# Shaping a nanobody loop against a nuclear transport factor 2 family protein

A tryptophan on a loop, just after a proline and an arginine, is the most distinctive residue of this binding site. The target is a nuclear transport factor 2 family protein from Henriciella, and the binder is a 125-residue nanobody. Every structure and every effect on binding described here is computed, not measured.

Target sequence: MPQFPQLWEIEKQLWTGPAEDYDKLMAENCVMVFPLPAGILSRDAIIETVKMAPRWDDVEIDSVSEIQSSETTVTLAYVGRGLKGSDTYEAYCSSTYVCTDGDWRIVQHQQTPA

Starting nanobody: EVQLVESGGGVVQPGRSLRLSCAASGFTVSDYYMHWVRQAPGKGLEWIGNIDPEGNTKYNPSLKSLVTISRDDSTNTLYLQMNSLRAEDTAIYYCARGSKSSDPANILLGYIKYWGKGTLVTVSS

The predicted pose of the binder on its target:
């Protein structure tokens, strides 16, 4: 059983959910790193990009690791596979979460395409 | 050996028009959904529109009146016509190859494998 099942639920929600979920689940200082041309995107640029993209129907998450670097900081590493109809996309991913007052928010995400 | 090469960018004055080209090799453009996407400095990717294998076009609603996508199958080339250019249209413009069978899914966040290097359009007075 994962030590942080709620973080994996948030991770899946960020792959499949609408841009409004990002506004609630990202920290103010969040950055994400995507394959070119998107590159490094800050909070507002992430939301802007997600608004223009259809969302994944589902994501398969494999090869999981949880690294807790402090009481309030956890990094997830995994292989993510986005599914949309017959199309698939696979990437090696990391995400970092910070907890403030009991609320976990993502501060970092990176995808390296498989 | 799929390759996409955008051209036609440059500095233009506000209110002018510009046509961008995307020369494709290694595949037939009419077999795929083909997309135009742009990225302004410091901003996220903005989908402009696409053309499907049957020649039907779709556009970002915020840009629909300003842009036209077309394709010349004899030269294997995709085009983007932009009219009434504004300073906020300053961006790197990319063409991208989508799927053969469906509208784009997550085109901007890692789904699309084949992109050109982009062509810079600067709208400046």

Numbering is sequential along each chain and follows no antibody scheme. At the start, the nanobody's framework residues L45, Y94 and W115 gather around target P37, while the backbones of G44 and L45 hydrogen-bond to target E48 and T49. All the mutations lie in the third complementarity-determining loop, CDR3. Each trial is built on, and compared with, the best design so far, called the template.

## The loop beside target W56 and F34

Trial 1 makes N106I/G110I/Y111M, and predicted affinity falls. In the template, binder N106 and Y111 both rest against target W56, and Y111 hydrogen-bonds to target D87. Methionine cannot donate that bond, but the variant has no reliable pose in which to check the consequences.

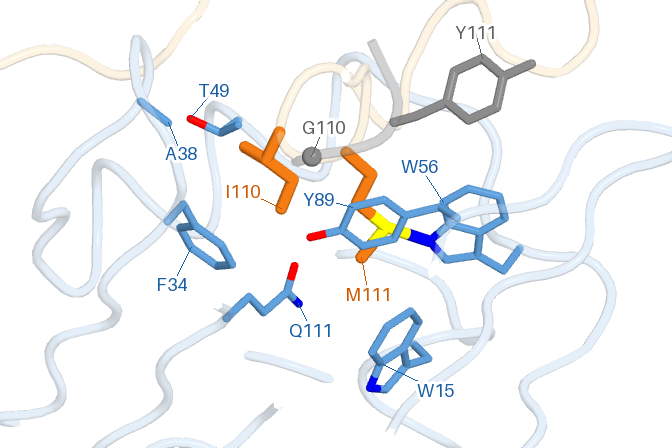
Y111M and G110I near target F34, W56 and Y89, with old side chains gray, new ones orange and target residues blue. Dashes in these pictures mark polar contacts in a single prediction; some don't hold up in repeat predictions, and the text doesn't count them.

With N106W/L109M/Y111D in trial 2, the modelled interaction gets weaker. Binder L109 originally lies against target F34 and T49. The new arrangement is uncertain, although an aspartate at binder position 111 could be repelled by target D87.

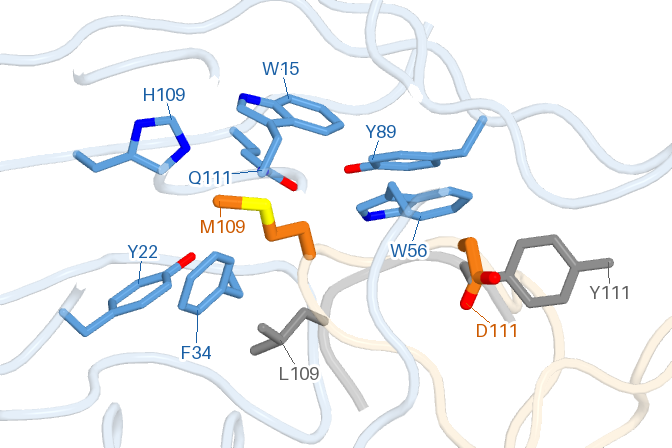
L109M and Y111D beside target F34, W56 and Y89.

For A105W/L109T/Y111R, trial 3, the predicted effect is negative. The small binder alanine next to target K84 becomes bulky, and two packing residues become more polar. The variant cannot be placed with confidence, so the cause remains open.

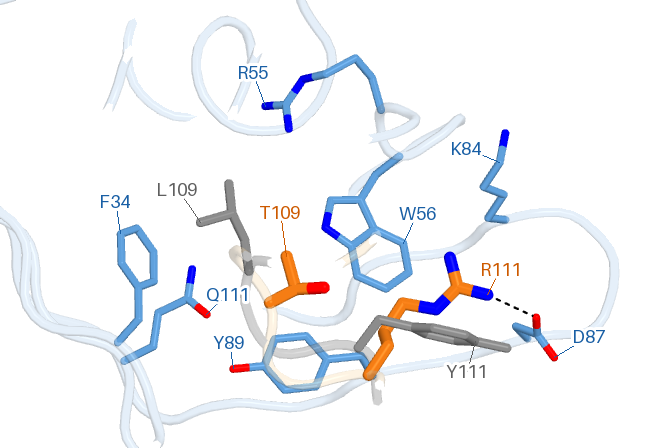
L109T and Y111R with target F34, W56, K84 and D87.

Trial 4 pairs N106F/L109G, and predicted affinity drops. An aromatic ring replaces the amide beside target W56, and the side chain touching target F34 and T49 disappears. No dependable pose shows which matters more.

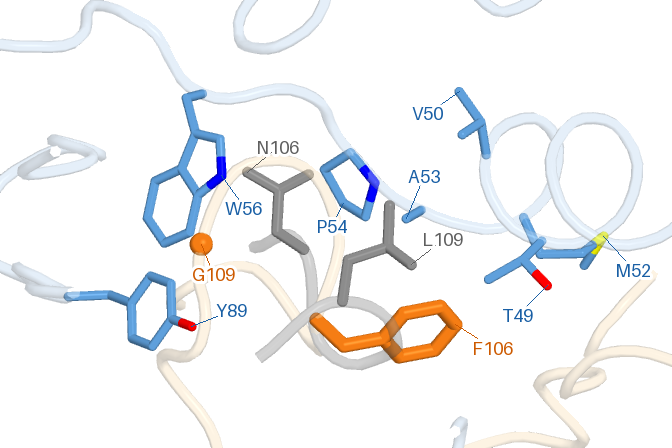
L109G and N106F, laid onto the template's pose, near target T49, P54 and W56.

Trial 5 pairs P104Q/L109G, and predicted affinity rises. Binder P104 only grazes target P54, whereas Q104 reaches target W56 and K84. G109 makes little contact itself, but its neighbours settle differently: binder I107 meets target T49, L108 trades target M52 for F34, and the G110 backbone hydrogen-bonds to target Y89. Since trial 4 shares L109G, the difference appears to lie in gaining Q104, avoiding F106, or both. This variant becomes the template.

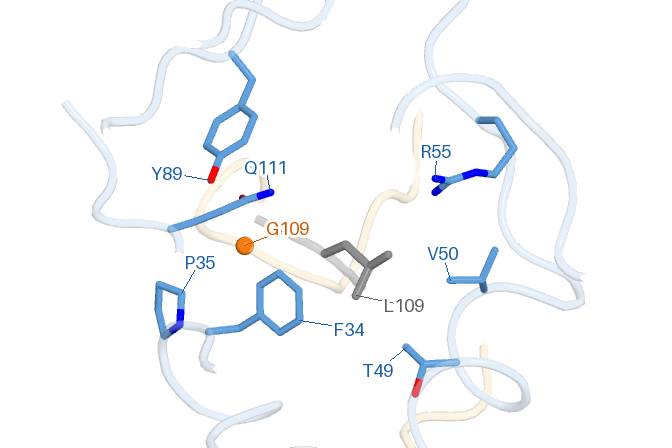
L109G among target F34, P35, Y89 and Q111.

In trial 6, G109W/G110I weakens the modelled interaction and leaves the pose unresolved. Two large side chains replace adjacent glycines, which may crowd the site or disfavour the backbone shape that bonds to target Y89.

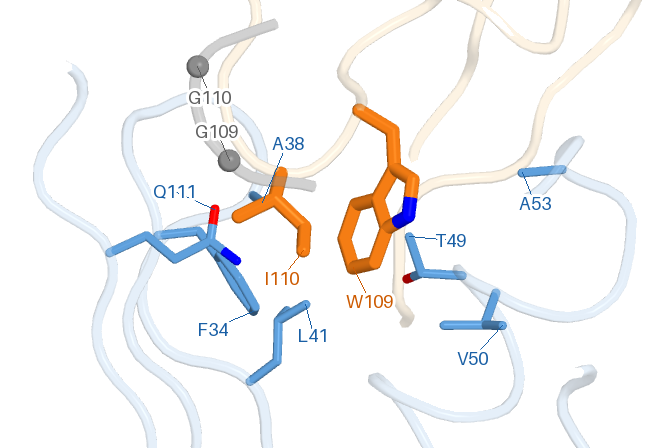
G109W and G110I, laid onto the template's pose, near target F34, L41 and T49.

The predicted effect of S101H/N106Y in trial 7 is negative. Binder S101 hydrogen-bonds to target S86 and D87, but H101 finds no stable partner, and binder S102 also loses its bond to D87. Y106 lies against target P54 and K84 instead of W56, and binder Q104 leaves W56 too. The new packing apparently does not repay these losses.

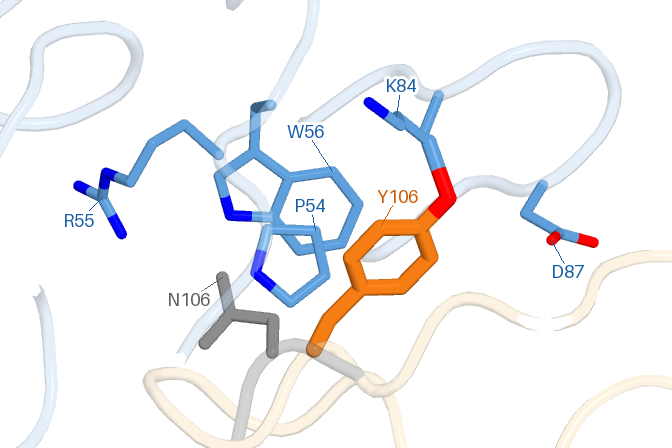
N106Y beside target P54, W56 and K84.

Trial 8 introduces I107F/G110Y, and predicted affinity falls. Aromatic residues replace the isoleucine on target T49 and the glycine bonded to target Y89. Crowding is plausible, but the variant's geometry is too uncertain to confirm it.

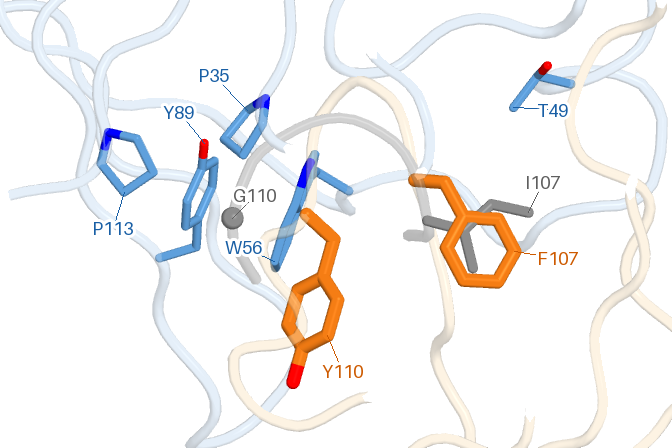
G110Y and I107F, laid onto the template's pose, near target P35, T49 and Y89.

## Around target W15 and R55

With N106S/L108W/G109H in trial 9, the modelled interaction gets weaker. Binder L108 sits against target F34 and T49, whereas W108 merely brushes target A53 and W56. Binder H109 takes up contact with F34, S106 has no lasting partner, and binder S99 and S102 lose their hydrogen bonds to target D87. The whole loop seems to have shifted.

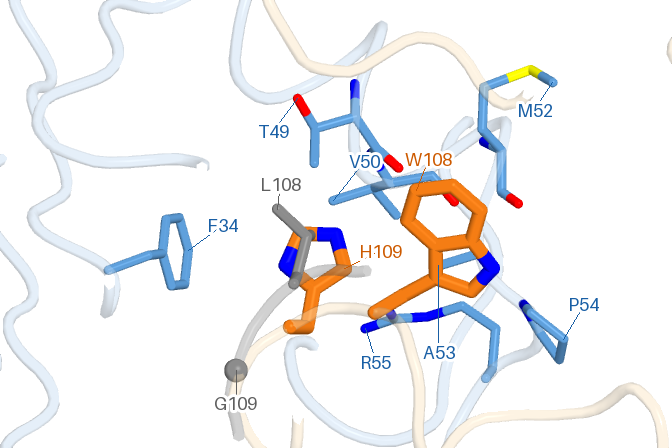
L108W and G109H near target F34, T49 and A53, with the template laid onto the new pose.

Trial 10 makes Q104M/G109F, and the predicted effect is negative. M104 keeps the contacts with target W56 and K84. F109 reaches target L14, W15, Y22, M32 and the target's own H109, while binder G110 loses its backbone bond to target Y89. The contacts do not readily explain why so much added packing fails to help.

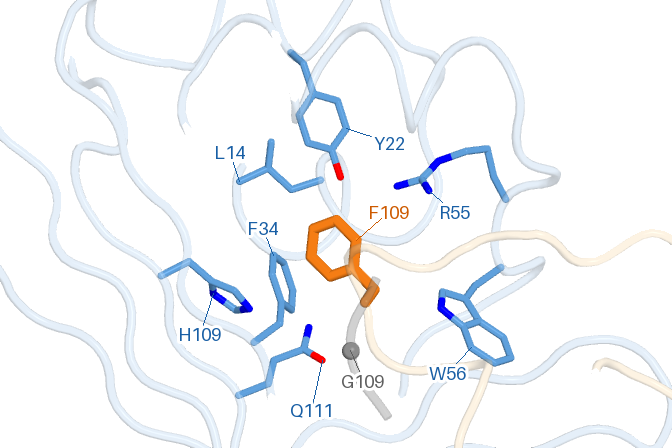
G109F among target L14, Y22, F34 and H109.

Trial 11 combines S101T/N106D/G109H, and predicted affinity rises sharply. T101 preserves the hydrogen bonds to target S86 and D87. D106 stays against target W56 and adds a salt bridge to R55 and a backbone-to-backbone bond with P54. Binder H109 nestles against target W15, W56 and Y89 and hydrogen-bonds to R55, its ring offering both a flat face and polar nitrogens. Framework W47 also gains contact with target A53 and P54.

No single mutation can take the credit, and trial 9 shows that G109H is no guarantee of improvement. All three pass into the template.

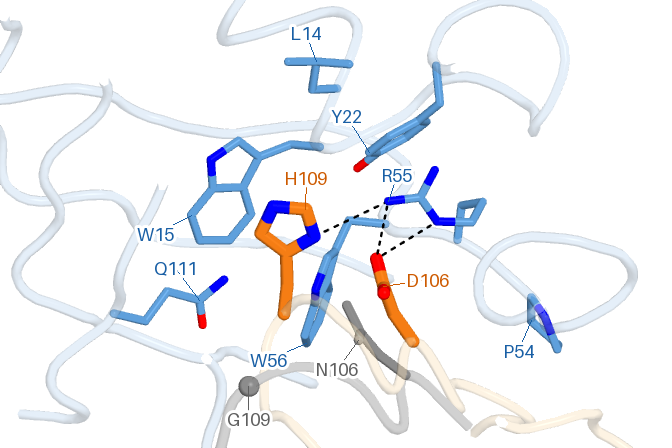
G109H and N106D with target W15, P54, R55 and W56.

## From target K84 and D87 to the P54 loop

In trial 12, S102R/D103I/A105M makes the modelled interaction much weaker, with no trustworthy pose. In the template, binder S102 hydrogen-bonds to target D87, D103 forms a salt bridge with target K84, and both D103 and A105 touch target P54. Removing an acid and adding a base near that lysine probably spoils the charge match.

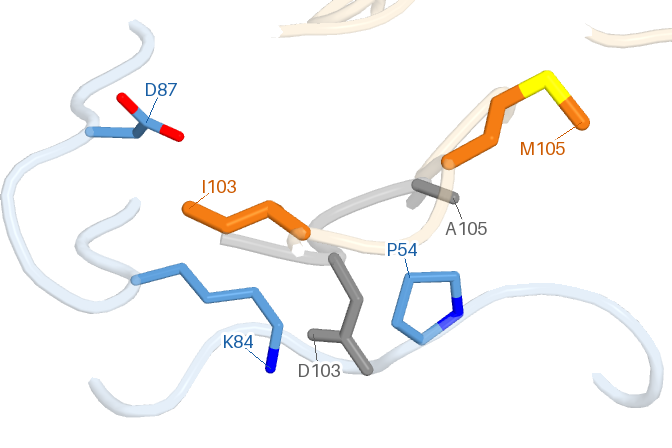
D103I and A105M beside target P54, K84 and D87.

Trial 13 tests T101D/H109G, and predicted affinity falls. D101 loses the bonds to target S86 and D87, as might be expected when a carboxylate replaces a hydroxyl near another acid. G109 gives up the ring's packing against target W15 and W56, and framework W47 parts from target A53 and P54. Binder D106 is still present, so it does not sustain the full gain of trial 11 in this setting.

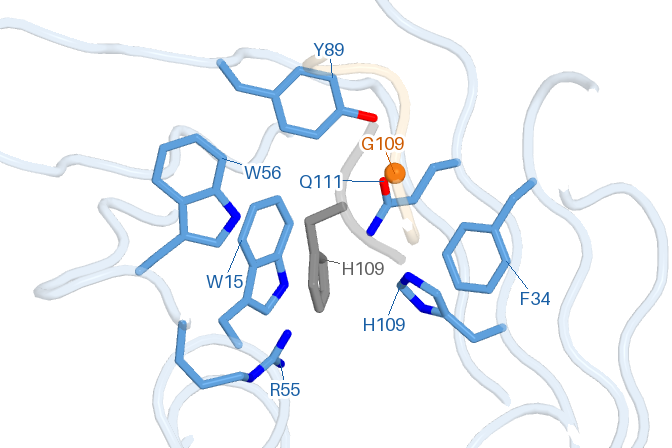
H109G near target W15, R55, W56 and Y89.

For Q104F/H109L in trial 14, the predicted effect is strongly negative. Much of the packing survives, with F104 on target W56 and K84 and L109 on target W15 and W56. However, both positions lose their hydrogen bonds to target R55, and framework K43 and W47 lose packing contacts. New bonds from the L109 backbone to target Y89 and from binder D106 to target W56 apparently do not compensate.

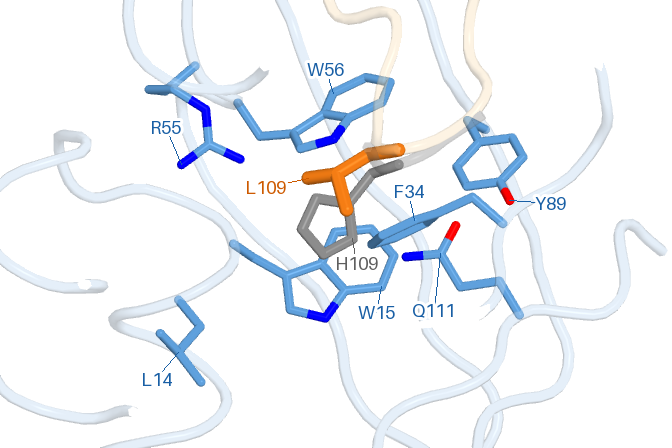
H109L among target W15, R55, W56 and Y89.

Trial 15 makes D106S/Y111G, and the modelled interaction gets stronger. S106 keeps the backbone bond to target P54 but forfeits the salt bridge to R55, and G111 gives up the tyrosine's hold on target W56 and D87. In return, binder A105 gains a backbone bond to P54, while S99 and S102 close up against target D87 and K84, respectively. Smaller side chains may let the loop seat better, although the contacts alone do not settle the balance. Both mutations are carried forward.

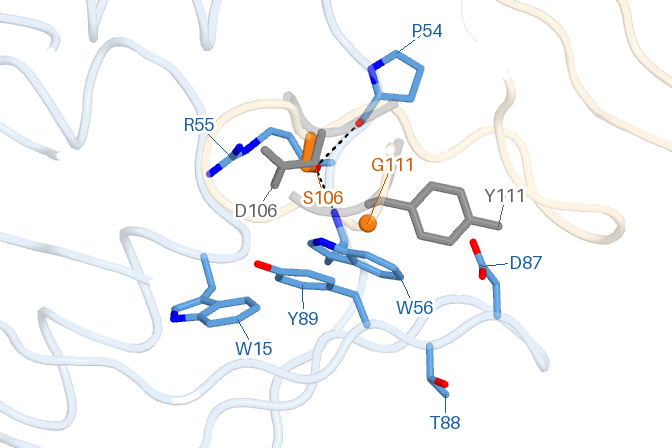
D106S and Y111G with target P54, R55, W56 and D87.

With D103W/G110F/G111V in trial 16, predicted affinity falls steeply. The acid that pairs with target K84 is removed, and two glycines skimming target W56 and Y89 acquire bulk. Either change could be costly, and no reliable pose distinguishes them.

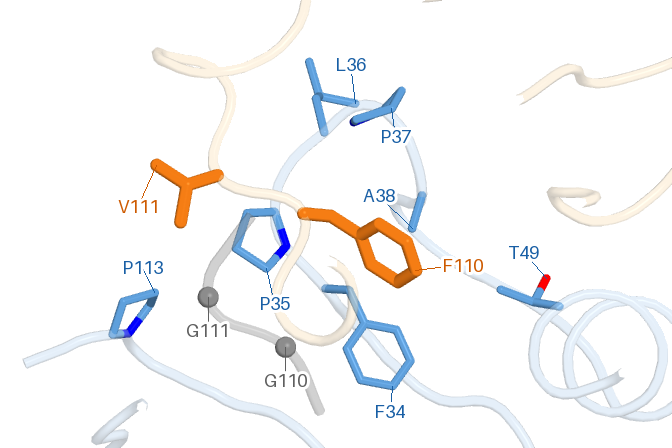
G110F and G111V, laid onto the template's pose, near target F34, P35 and P37.

Trial 17 introduces S102Y/A105V/S106W, and the modelled interaction is far weaker. The original small residues hydrogen-bond to target D87 and the backbone of target P54. Larger ones may prevent so close an approach, though the variant's placement is uncertain.

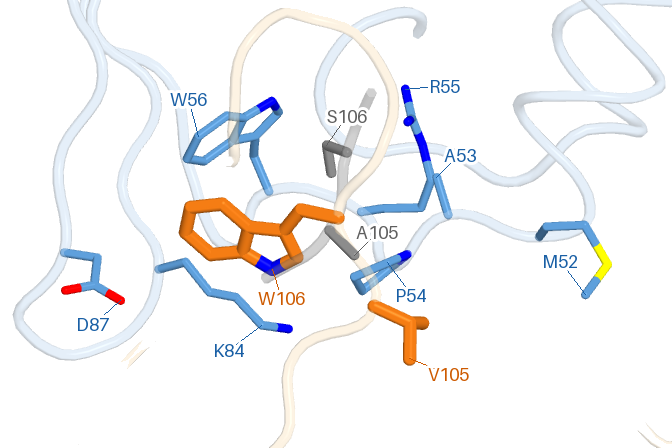
S106W and A105V beside target P54, R55 and W56.

## The whole interface

The best design comes from trial 15. It carries S101T/P104Q/N106S/L109H/Y111G relative to the start, with far higher predicted affinity and a confidently modelled interface.

Final nanobody: EVQLVESGGGVVQPGRSLRLSCAASGFTVSDYYMHWVRQAPGKGLEWIGNIDPEGNTKYNPSLKSLVTISRDDSTNTLYLQMNSLRAEDTAIYYCARGSKTSDQASILHGGIKYWGKGTLVTVSS

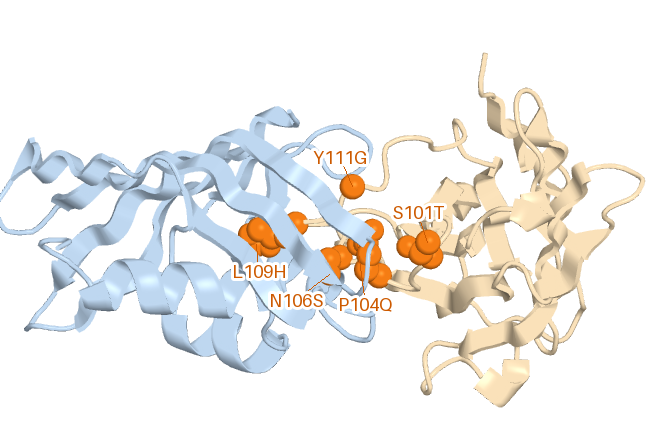
The final complex, with the target pale blue, the binder pale orange and side chains that differ from the start as orange spheres.

The predictions favor a binder that uses framework and CDR3 together. Hydrophobic framework residues L45, Y94 and W115 cover target P37, W47 lies along target M52 to P54, and K43 pairs with target E48. In CDR3, aliphatic I107 and L108 meet target T49, with L108 also reaching target Y22, F34, I46 and V50. Binder position 109 is best served in this loop by histidine, which finally packs against target L14 and W15 and hydrogen-bonds to target Y22 and the L14 backbone.

Facing target K84, S86 and D87, the predictions favor small hydroxyl residues at binder positions 99, 101 and 102 and an acid at 103. Binder Q104 covers target W56, and small residues at 105 and 106 bond through their backbones to target P54.

What to avoid is less certain, because every trial combines mutations. Still, predicted affinity falls in every variant that replaces binder G110, enlarges A105, removes D103 or puts a large hydrophobic residue at 106, and glycine is the only replacement for Y111 found in an improved design. Overall, the predictions favor a compact, hydrogen-bonding loop over one loaded with extra hydrophobic bulk.